The starting design is a helical minibinder of 79 residues, aimed at the probable endolytic peptidoglycan transglycosylase RlpA from Candidatus Cloacimonadota.

Target sequence: MDSQHNSEPPERMVASYYGGRFHGRKTASGERFDKNALTCAHRSLPFDTILIVTNPKNGKSVTVRVNDRGPFTRGRDVDLSYAAAKEIDMLRAGVIPVDVVVVEPLTEMPSEITLEDTASDSSITIR

Starting design: PSKVMKAKEKFREENPEAFDKFMEAYKKTGDADKLIDKFMKKAKKSDIYKKLKSDSAKELFEHFILKYLDELVKDVEAQ

Computed backbone of the complex, before any changes:
């Protein structure tokens, strides 16, 4: 276990995707849902957060941007647009486990992470 | 979480039978569009909906309920 983790490891989530009623509807971000755009819903991540979503069964990945809230059913973590779900071949299955990497926005000031990676370069030298 | 998201959660918690009946009807008919329209008409008559203070809040509430119904439909289709 190392203290260098400026990027997070993948997190296992449960993904589904939007049905056909949503194209053109205003999402929680105020944007109109476009079934052909690479977007997703998440309950709490900030809007415009970028996720890399990988279907572990086939290794396919898609990059999506959070522009909506949901899913609201238990045991679901992310809803993909139709286009995003198609990219990772999940349309037939409907609901699948995925591996998700949250792409961290650039930090203007790294003060909170002041070399936490850190630091504890344990340089005990023995002769 | 927004005030509207909390209102949606309260609506879900107060109306479990309505969602159960929606799911039962969907399993029998497969007509999600008609059932969703019916559900939404009833949801818009709820006290929770009427207490939302703006058209924007009401629109967002409808969106959240719609997303939840779509997720329930997807649960049936995935199994």
């Amino acid at each position: 276990m190392d203290s260098q983790h400026n990027s997070e490891p993948p997190e296992r989530m449960v993904a589904s995707y939007y049905g056909g009623r949503f194209h053109g509807r205003k999402t929680a971000s105020g944007e109109r849902f476009d079934k052909n755009a690479l977007t997703c819903a998440h309950r709490s991540l900030p809007f415009d957060t970028i996720l890399i979503v990988t279907n572990p069964k086939n290794g396919k990945s898609v990059t999506v941007r959070v522009n909506d809230r949901g899913p609201f059913t238990r045991g679901r973590d992310v809803d993909l647009s139709y286009a995003a779900a198609k990219e990772i071949d999940m349309l037939r299955a409907g609901v699948i486990p995925v591996d998700v990497v949250v792409v961290e926005p650039l930090t203007e000031m790294p003060s909170e992470i002041t070399l936490e990676d850190t630091a504890s370069d344990s340089s005990i030298t023995i002769r | 979480p927004s005030k509207v998201m909390k209102a949606k959660e309260k609506f879900r918690e107060e109306n479990p039978e309505a969602f159960d009946k929606f799911m039962e009807a969907y399993k029998k008919t497969g007509d999600a569009d008609k059932l969703i329209d019916k559900f939404m008409k009833k949801a818009k008559k709820s006290d929770i909906y009427k207490k939302l203070k703006s058209d924007s809040a009401k629109e967002l509430f409808e969106h959240f309920i719609l997303k939840y119904l779509d997720e329930l439909v997807k649960d049936v289709e995935a199994q």

The binder rests mainly on its fifth helix, which runs past the target's Tyr18 and Phe22 and along the target loop from Asp68 to Arg76. Its first helix reaches the target's Arg69 and Phe72, while its third meets the target's Arg21. All structures and binding outcomes here are computed, not measured. Each trial is compared with the parent sequence, meaning the best design so far.

## Trial 1: position 70

The first replacement is aspartate 70 to glycine. Of the two sequences, the parent is predicted to bind far better. Binder Asp70 hydrogen-bonds to the backbone of target Gly19 and lies against target Phe22, whereas the variant cannot be placed reliably. Glycine removes the side chain and may also loosen the helix.

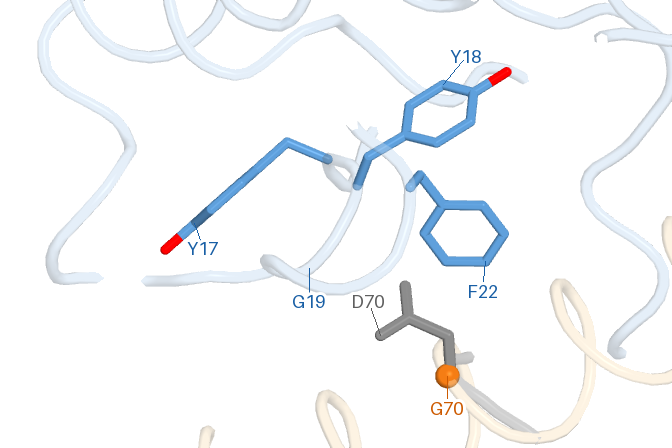
Aspartate 70 to glycine, overlaid on the parent's pose near target Gly19 and Phe22, with the old side chain gray, the new residue orange and target residues blue. In every panel, a dashed line is a polar contact in that particular model; a bond that most other predictions lack is treated as absent in the text.

## Trial 2: positions 36 and 74

Incorporating isoleucine 36 to alanine and lysine 74 to glutamate is predicted to reduce affinity sharply. In the parent, Ile36 touches target Arg21 and Lys74 touches target Tyr17. The variant has no dependable pose, so the smaller side chain and the charge reversal both remain suspects.

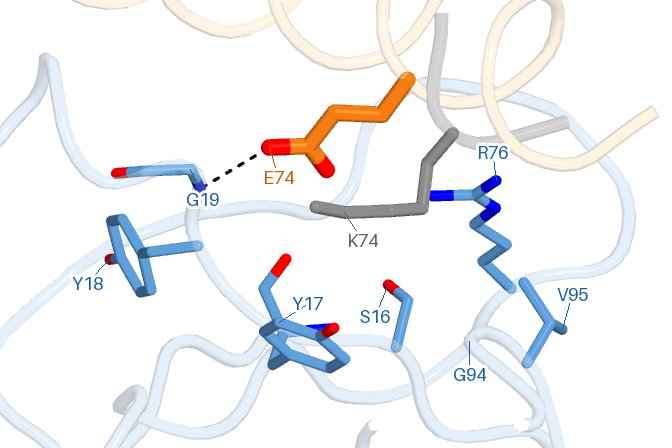
Lysine 74 to glutamate, near target Tyr17 and Arg76.

## Trial 3: positions 36 and 71

Changing isoleucine 36 to lysine and glutamate 71 to tyrosine has a predicted consequence of greatly weakened binding. No convincing complex emerges. Lysine would put a positive charge beside target Arg21, and tyrosine removes a carboxylate that hydrogen-bonds to the backbone of target Phe72 and Thr73.

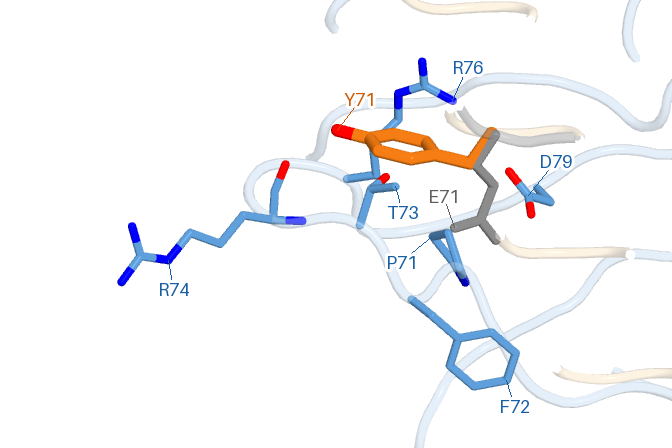
Glutamate 71 to tyrosine, overlaid on the parent's pose near target Phe72 and Thr73.

## Trial 4: positions 60 and 70

Between the parent and a variant with leucine 60 to tyrosine and aspartate 70 to glutamate, the prediction strongly favors the parent. The variant's placement is uncertain. Tyrosine may be too large where Leu60 meets target Ala28, or glutamate too long to keep the hydrogen bond to target Gly19.

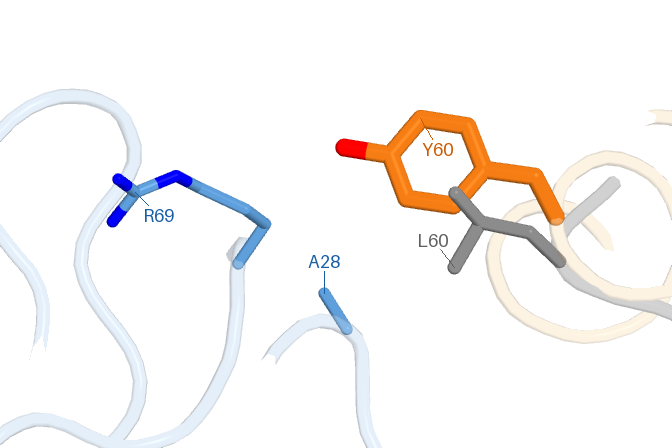
Leucine 60 to tyrosine, overlaid on the parent's pose near target Ala28 and Arg69.

## Trial 5: positions 33 and 66

Introducing aspartate 33 to glutamine and leucine 66 to lysine is expected to cut affinity severely, and leaves no reliable pose. Glutamine cannot keep the salt bridge to target Arg21. Lysine, meanwhile, brings a positive charge to where leucine rests against target Phe22 and Arg25, so both replacements may suit this basic patch poorly.

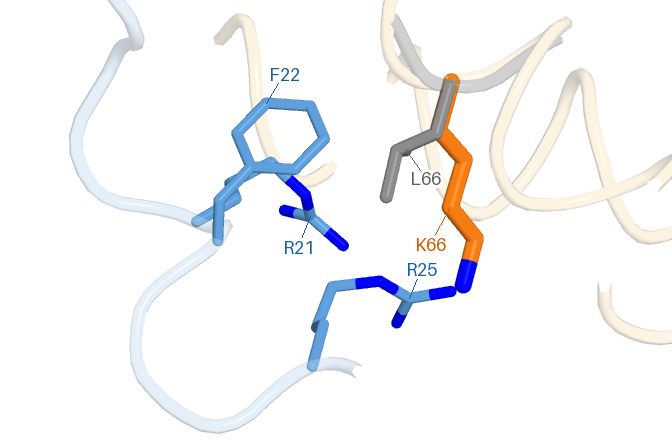
Leucine 66 to lysine, overlaid on the parent's pose near target Arg21, Phe22 and Arg25.

## Trial 6: positions 71 and 72

The modelled consequence of glutamate 71 to isoleucine with leucine 72 to histidine is much weaker binding, without a settled position on the target. Isoleucine has no side-chain group to hydrogen-bond with the target loop, and histidine replaces a nonpolar contact with target Thr73. Their effects cannot be separated.

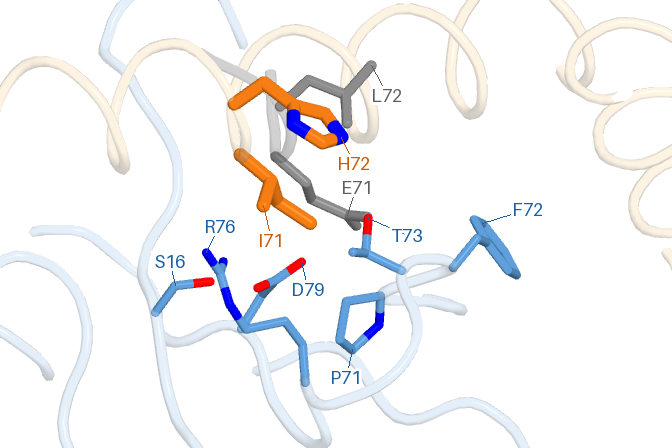
Glutamate 71 to isoleucine and leucine 72 to histidine, near target Pro71, Phe72 and Thr73.

## Trial 7: position 71

Of the parent and the glutamate 71 to tryptophan variant, the parent is by far the better predicted binder. This replacement alone is enough to make the pose unreliable. Glutamate's hydrogen bonds to the target loop, and its modest size, apparently outweigh its like charge with nearby target Asp79.

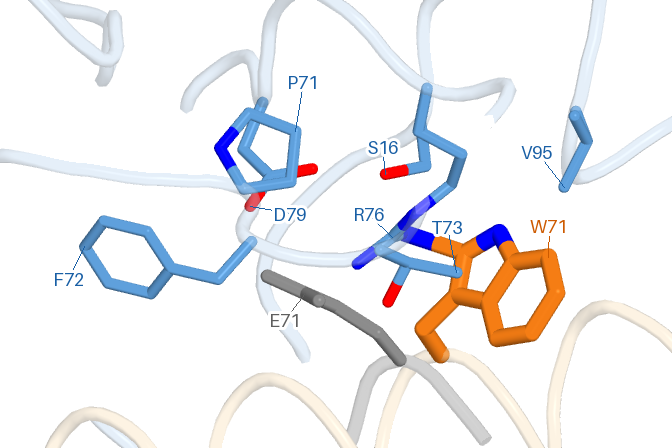
Glutamate 71 to tryptophan, near target Phe72, Thr73 and Asp79.

## Trial 8: positions 5 and 12

Incorporating methionine 5 to glutamate and arginine 12 to methionine is predicted to boost affinity. Met5 lies against target Arg69, while Glu5 only grazes target Arg43 and Arg69, and neither residue at position 12 makes a lasting contact. The contacts do not explain the gain, although a more negative first helix may suit these arginines. The variant becomes the parent sequence.

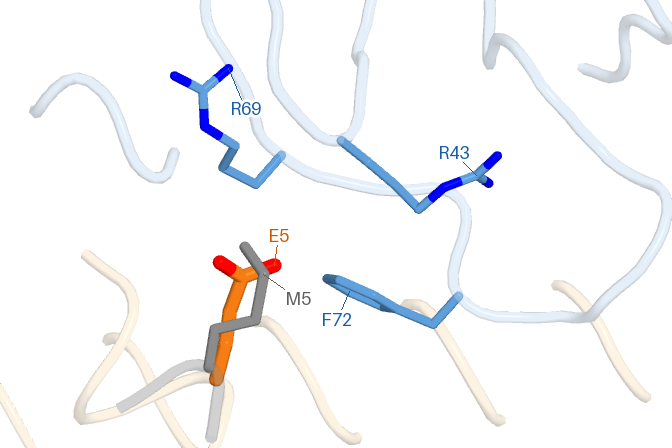
Methionine 5 to glutamate, near target Arg43 and Arg69.

## Trial 9: positions 63 and 75

For histidine 63 to tyrosine with aspartate 75 to glutamate, the computed consequence is a large loss of binding. Tyr63 keeps histidine's contacts, including the hydrogen bond to target Asp68, and adds target Lys26. Glu75, however, merely brushes target Thr73 and Arg76, losing the salt bridge to the latter. That loss is a plausible cause, though tyrosine's bulk may also matter.

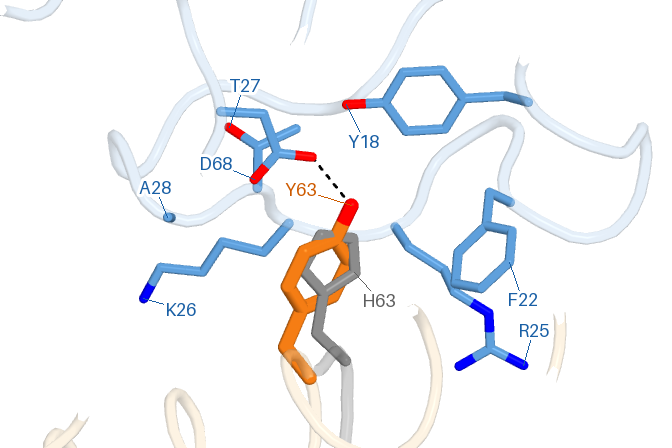
Histidine 63 to tyrosine, near target Phe22, Lys26 and Asp68.

## Trial 10: position 8

Of the parent and the lysine 8 to histidine variant, the variant is the better predicted binder. Both side chains touch target Phe72, but now binder Met12 joins that contact and binder Glu5 forms a salt bridge with target Arg69. A compact, mostly neutral ring may let the first helix settle more snugly. His8 is carried forward.

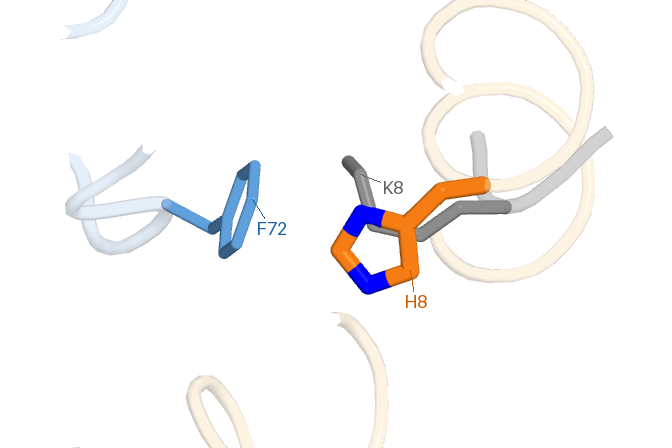
Lysine 8 to histidine, beside target Phe72.

## Trial 11: position 67

Introducing lysine 67 to phenylalanine is predicted to lower affinity steeply. Lysine lies among target Tyr18, Phe22 and Phe72 and forms a salt bridge with target Asp79. Phenylalanine keeps those aromatic neighbors and also reaches target Ala41, Gly70 and Pro71, but cannot pair with the acid. Extra nonpolar contact seems a poor trade for that charge pair.

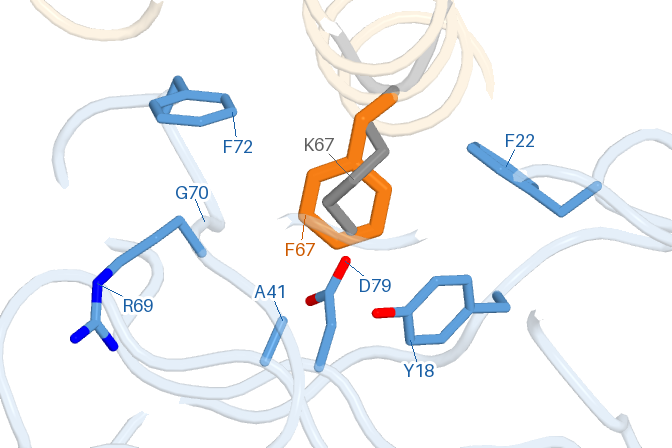
Lysine 67 to phenylalanine, among target Tyr18, Phe22, Phe72 and Asp79.

## Trial 12: positions 5 and 66

The predicted consequence of glutamate 5 to alanine and leucine 66 to valine is weakened binding. Ala5 loses the salt bridge to target Arg69. Leu66 spans target Arg21, Phe22 and Arg25 in this parent, but the shorter valine reaches only Arg25. Either loss could account for the decline.

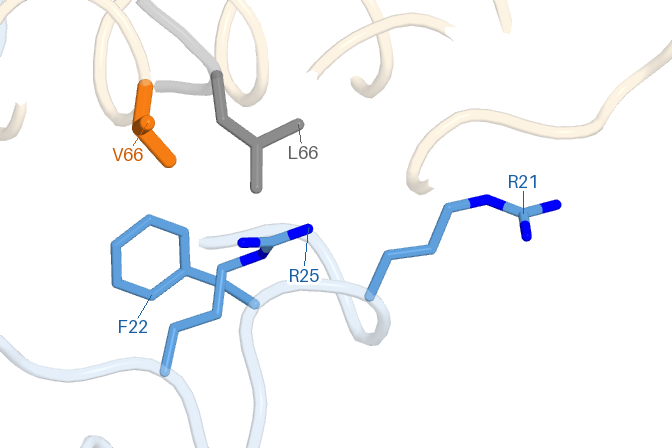
Leucine 66 to valine, near target Arg21, Phe22 and Arg25.

## Trial 13: position 64

Set against the phenylalanine 64 to leucine variant, the parent is expected to bind much more strongly. Phenylalanine contacts target Ala28, Arg69 and Phe72, while leucine retains only Phe72. Binder His63 gains a hydrogen bond to the backbone of target Lys26, and binder Lys67 reaches target Arg69, but these apparently cannot make up for the broad ring.

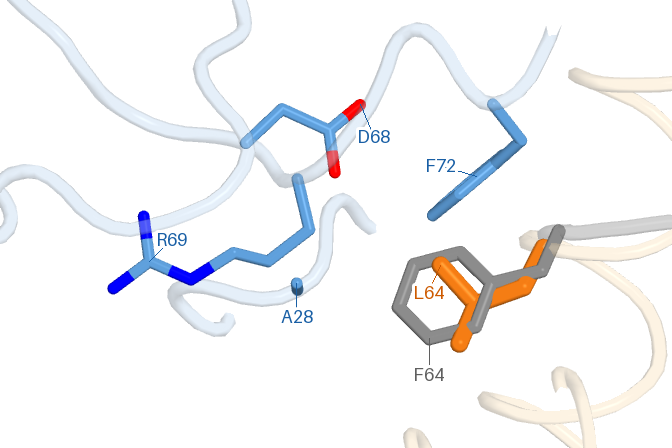
Phenylalanine 64 to leucine, near target Ala28, Arg69 and Phe72.

## Trial 14: positions 1 and 36

Incorporating proline 1 to glutamine and isoleucine 36 to methionine raises predicted affinity. Position 1 has no persistent target contact either way, and Met36 lies against target Arg21 as isoleucine does. Binder Glu71 regains a backbone hydrogen bond to target Arg76 seen in the starting design. Flexible methionine may fit the arginine better, but neither replacement can be credited alone. Both enter the parent sequence.

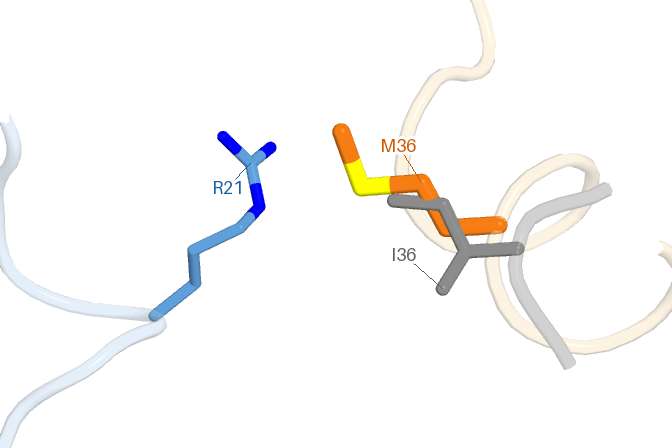
Isoleucine 36 to methionine, beside target Arg21.

## Trial 15: positions 33 and 59

With aspartate 33 to isoleucine and glutamate 59 to glutamine, the expected consequence is greatly weakened binding. The variant finds no trustworthy pose. In the parent, Asp33 pairs with target Arg21 and Glu59 lies against target Lys26, so removing both acids probably spoils the match with a positive surface.

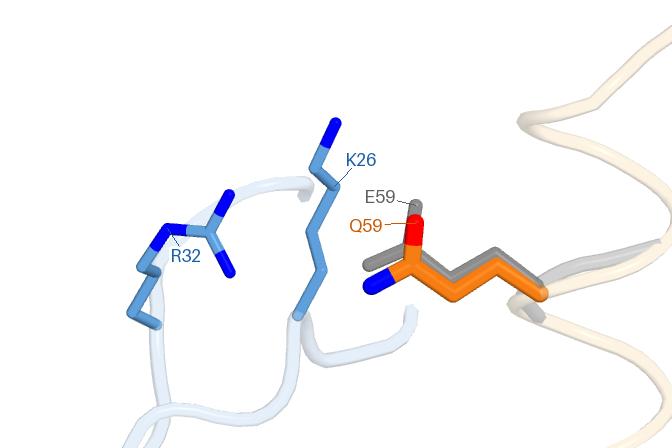
Glutamate 59 to glutamine, overlaid on the parent's pose near target Lys26 and Arg32.

## Trial 16: positions 36 and 74

Of the parent and a variant with methionine 36 to tyrosine and lysine 74 to glutamine, the parent is predicted to bind far better. Tyr36 still touches target Arg21, and Gln74 trades lysine's contact with target Tyr17 for hydrogen bonds to that residue's backbone and to target Arg76. Binder Asp70, however, loses the salt bridge it makes with target Arg21 in this parent, perhaps because tyrosine disturbs the arginine.

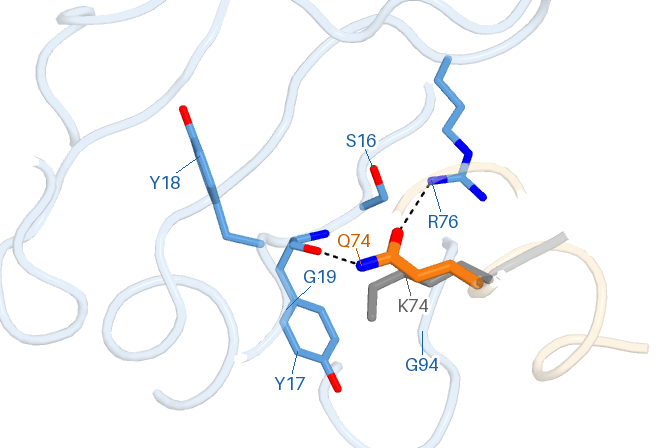
Lysine 74 to glutamine, near target Tyr17 and Arg76.

## Trial 17: positions 66 and 71

Introducing leucine 66 to phenylalanine and glutamate 71 to tyrosine is predicted to reduce affinity greatly. Phe66 loses contact with target Arg21. Tyr71 hydrogen-bonds to target Asp79 but gives up glutamate's bonds to the target loop. Binder Met12, Lys67 and Tyr68 also leave target Phe72, and new contacts from binder Glu5 and Lys67 do not appear to compensate.

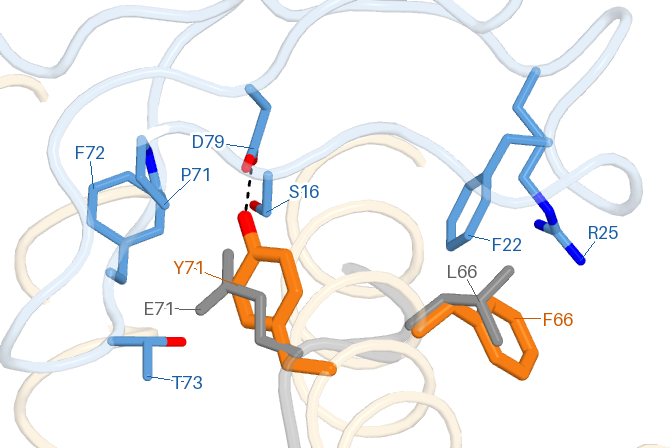
Glutamate 71 to tyrosine and leucine 66 to phenylalanine, near target Phe22, Arg25, Phe72 and Asp79.

## Trial 18: positions 5 and 64

The computed consequence of glutamate 5 to glutamine and phenylalanine 64 to serine is much weaker binding. Gln5 only skims target Arg43 and Arg69, with no salt bridge, and Ser64 keeps only target Phe72. Binder Met12 and Leu60 also lose their contacts. The result agrees with trial 13, though the missing charge may contribute.

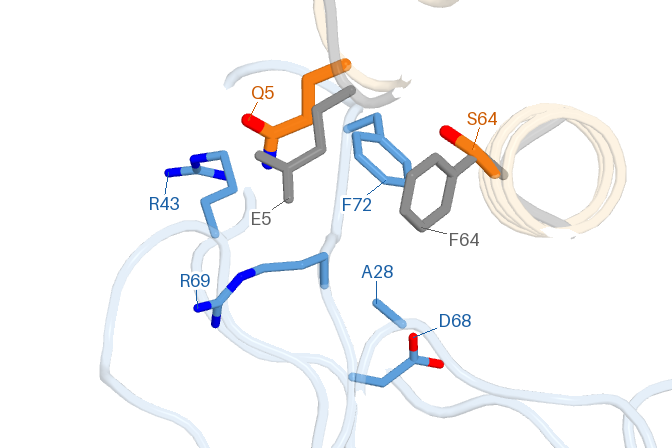
Phenylalanine 64 to serine and glutamate 5 to glutamine, near target Ala28, Arg69 and Phe72.

## The resulting design

The best design comes from trial 14 and carries Gln1, Glu5, His8, Met12 and Met36, with the fifth helix unchanged. It is predicted to bind far better than the starting design, through a confidently modelled interface.

Final design: QSKVEKAHEKFMEENPEAFDKFMEAYKKTGDADKLMDKFMKKAKKSDIYKKLKSDSAKELFEHFILKYLDELVKDVEAQ

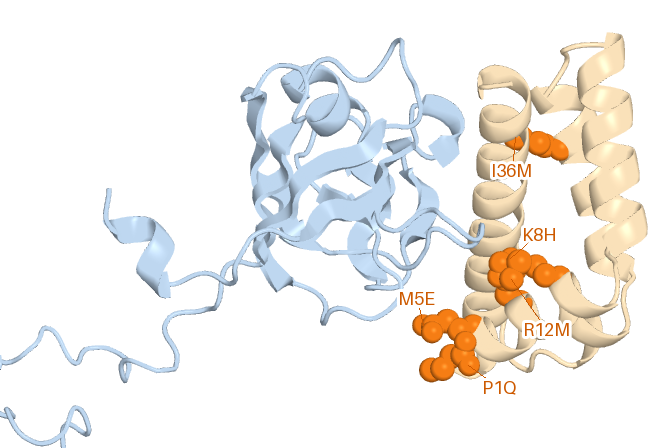
The final complex, with the target pale blue, the binder pale orange and side chains that differ from the start as orange spheres.

## What this target wants

The predictions favor a fifth helix that keeps an aromatic ring at 64 against target Ala28, Arg69 and Phe72, and lysine at 67 paired with target Asp79. They also favor aspartate at 70 beside target Arg21 and Phe22, and glutamate at 71 bonded to the target loop backbone. Single replacements support each of these, as they do histidine over lysine at binder position 8, beside target Phe72.

Evidence from paired replacements is less direct. It favors acids at binder positions 5, 33, 59 and 75, facing target Arg69, Arg21, Lys26 and Arg76 respectively. It also supports methionine at 12 and 36, leucine at 60, 66 and 72, histidine at 63 and lysine at 74.

The predictions argue against shrinking binder position 64, removing the side chain at 70, or trading the charges at 67 and 71 for hydrophobic bulk. The gains come from changes outside the main binding helix, while added contacts within it do not make up for lost salt bridges and hydrogen bonds.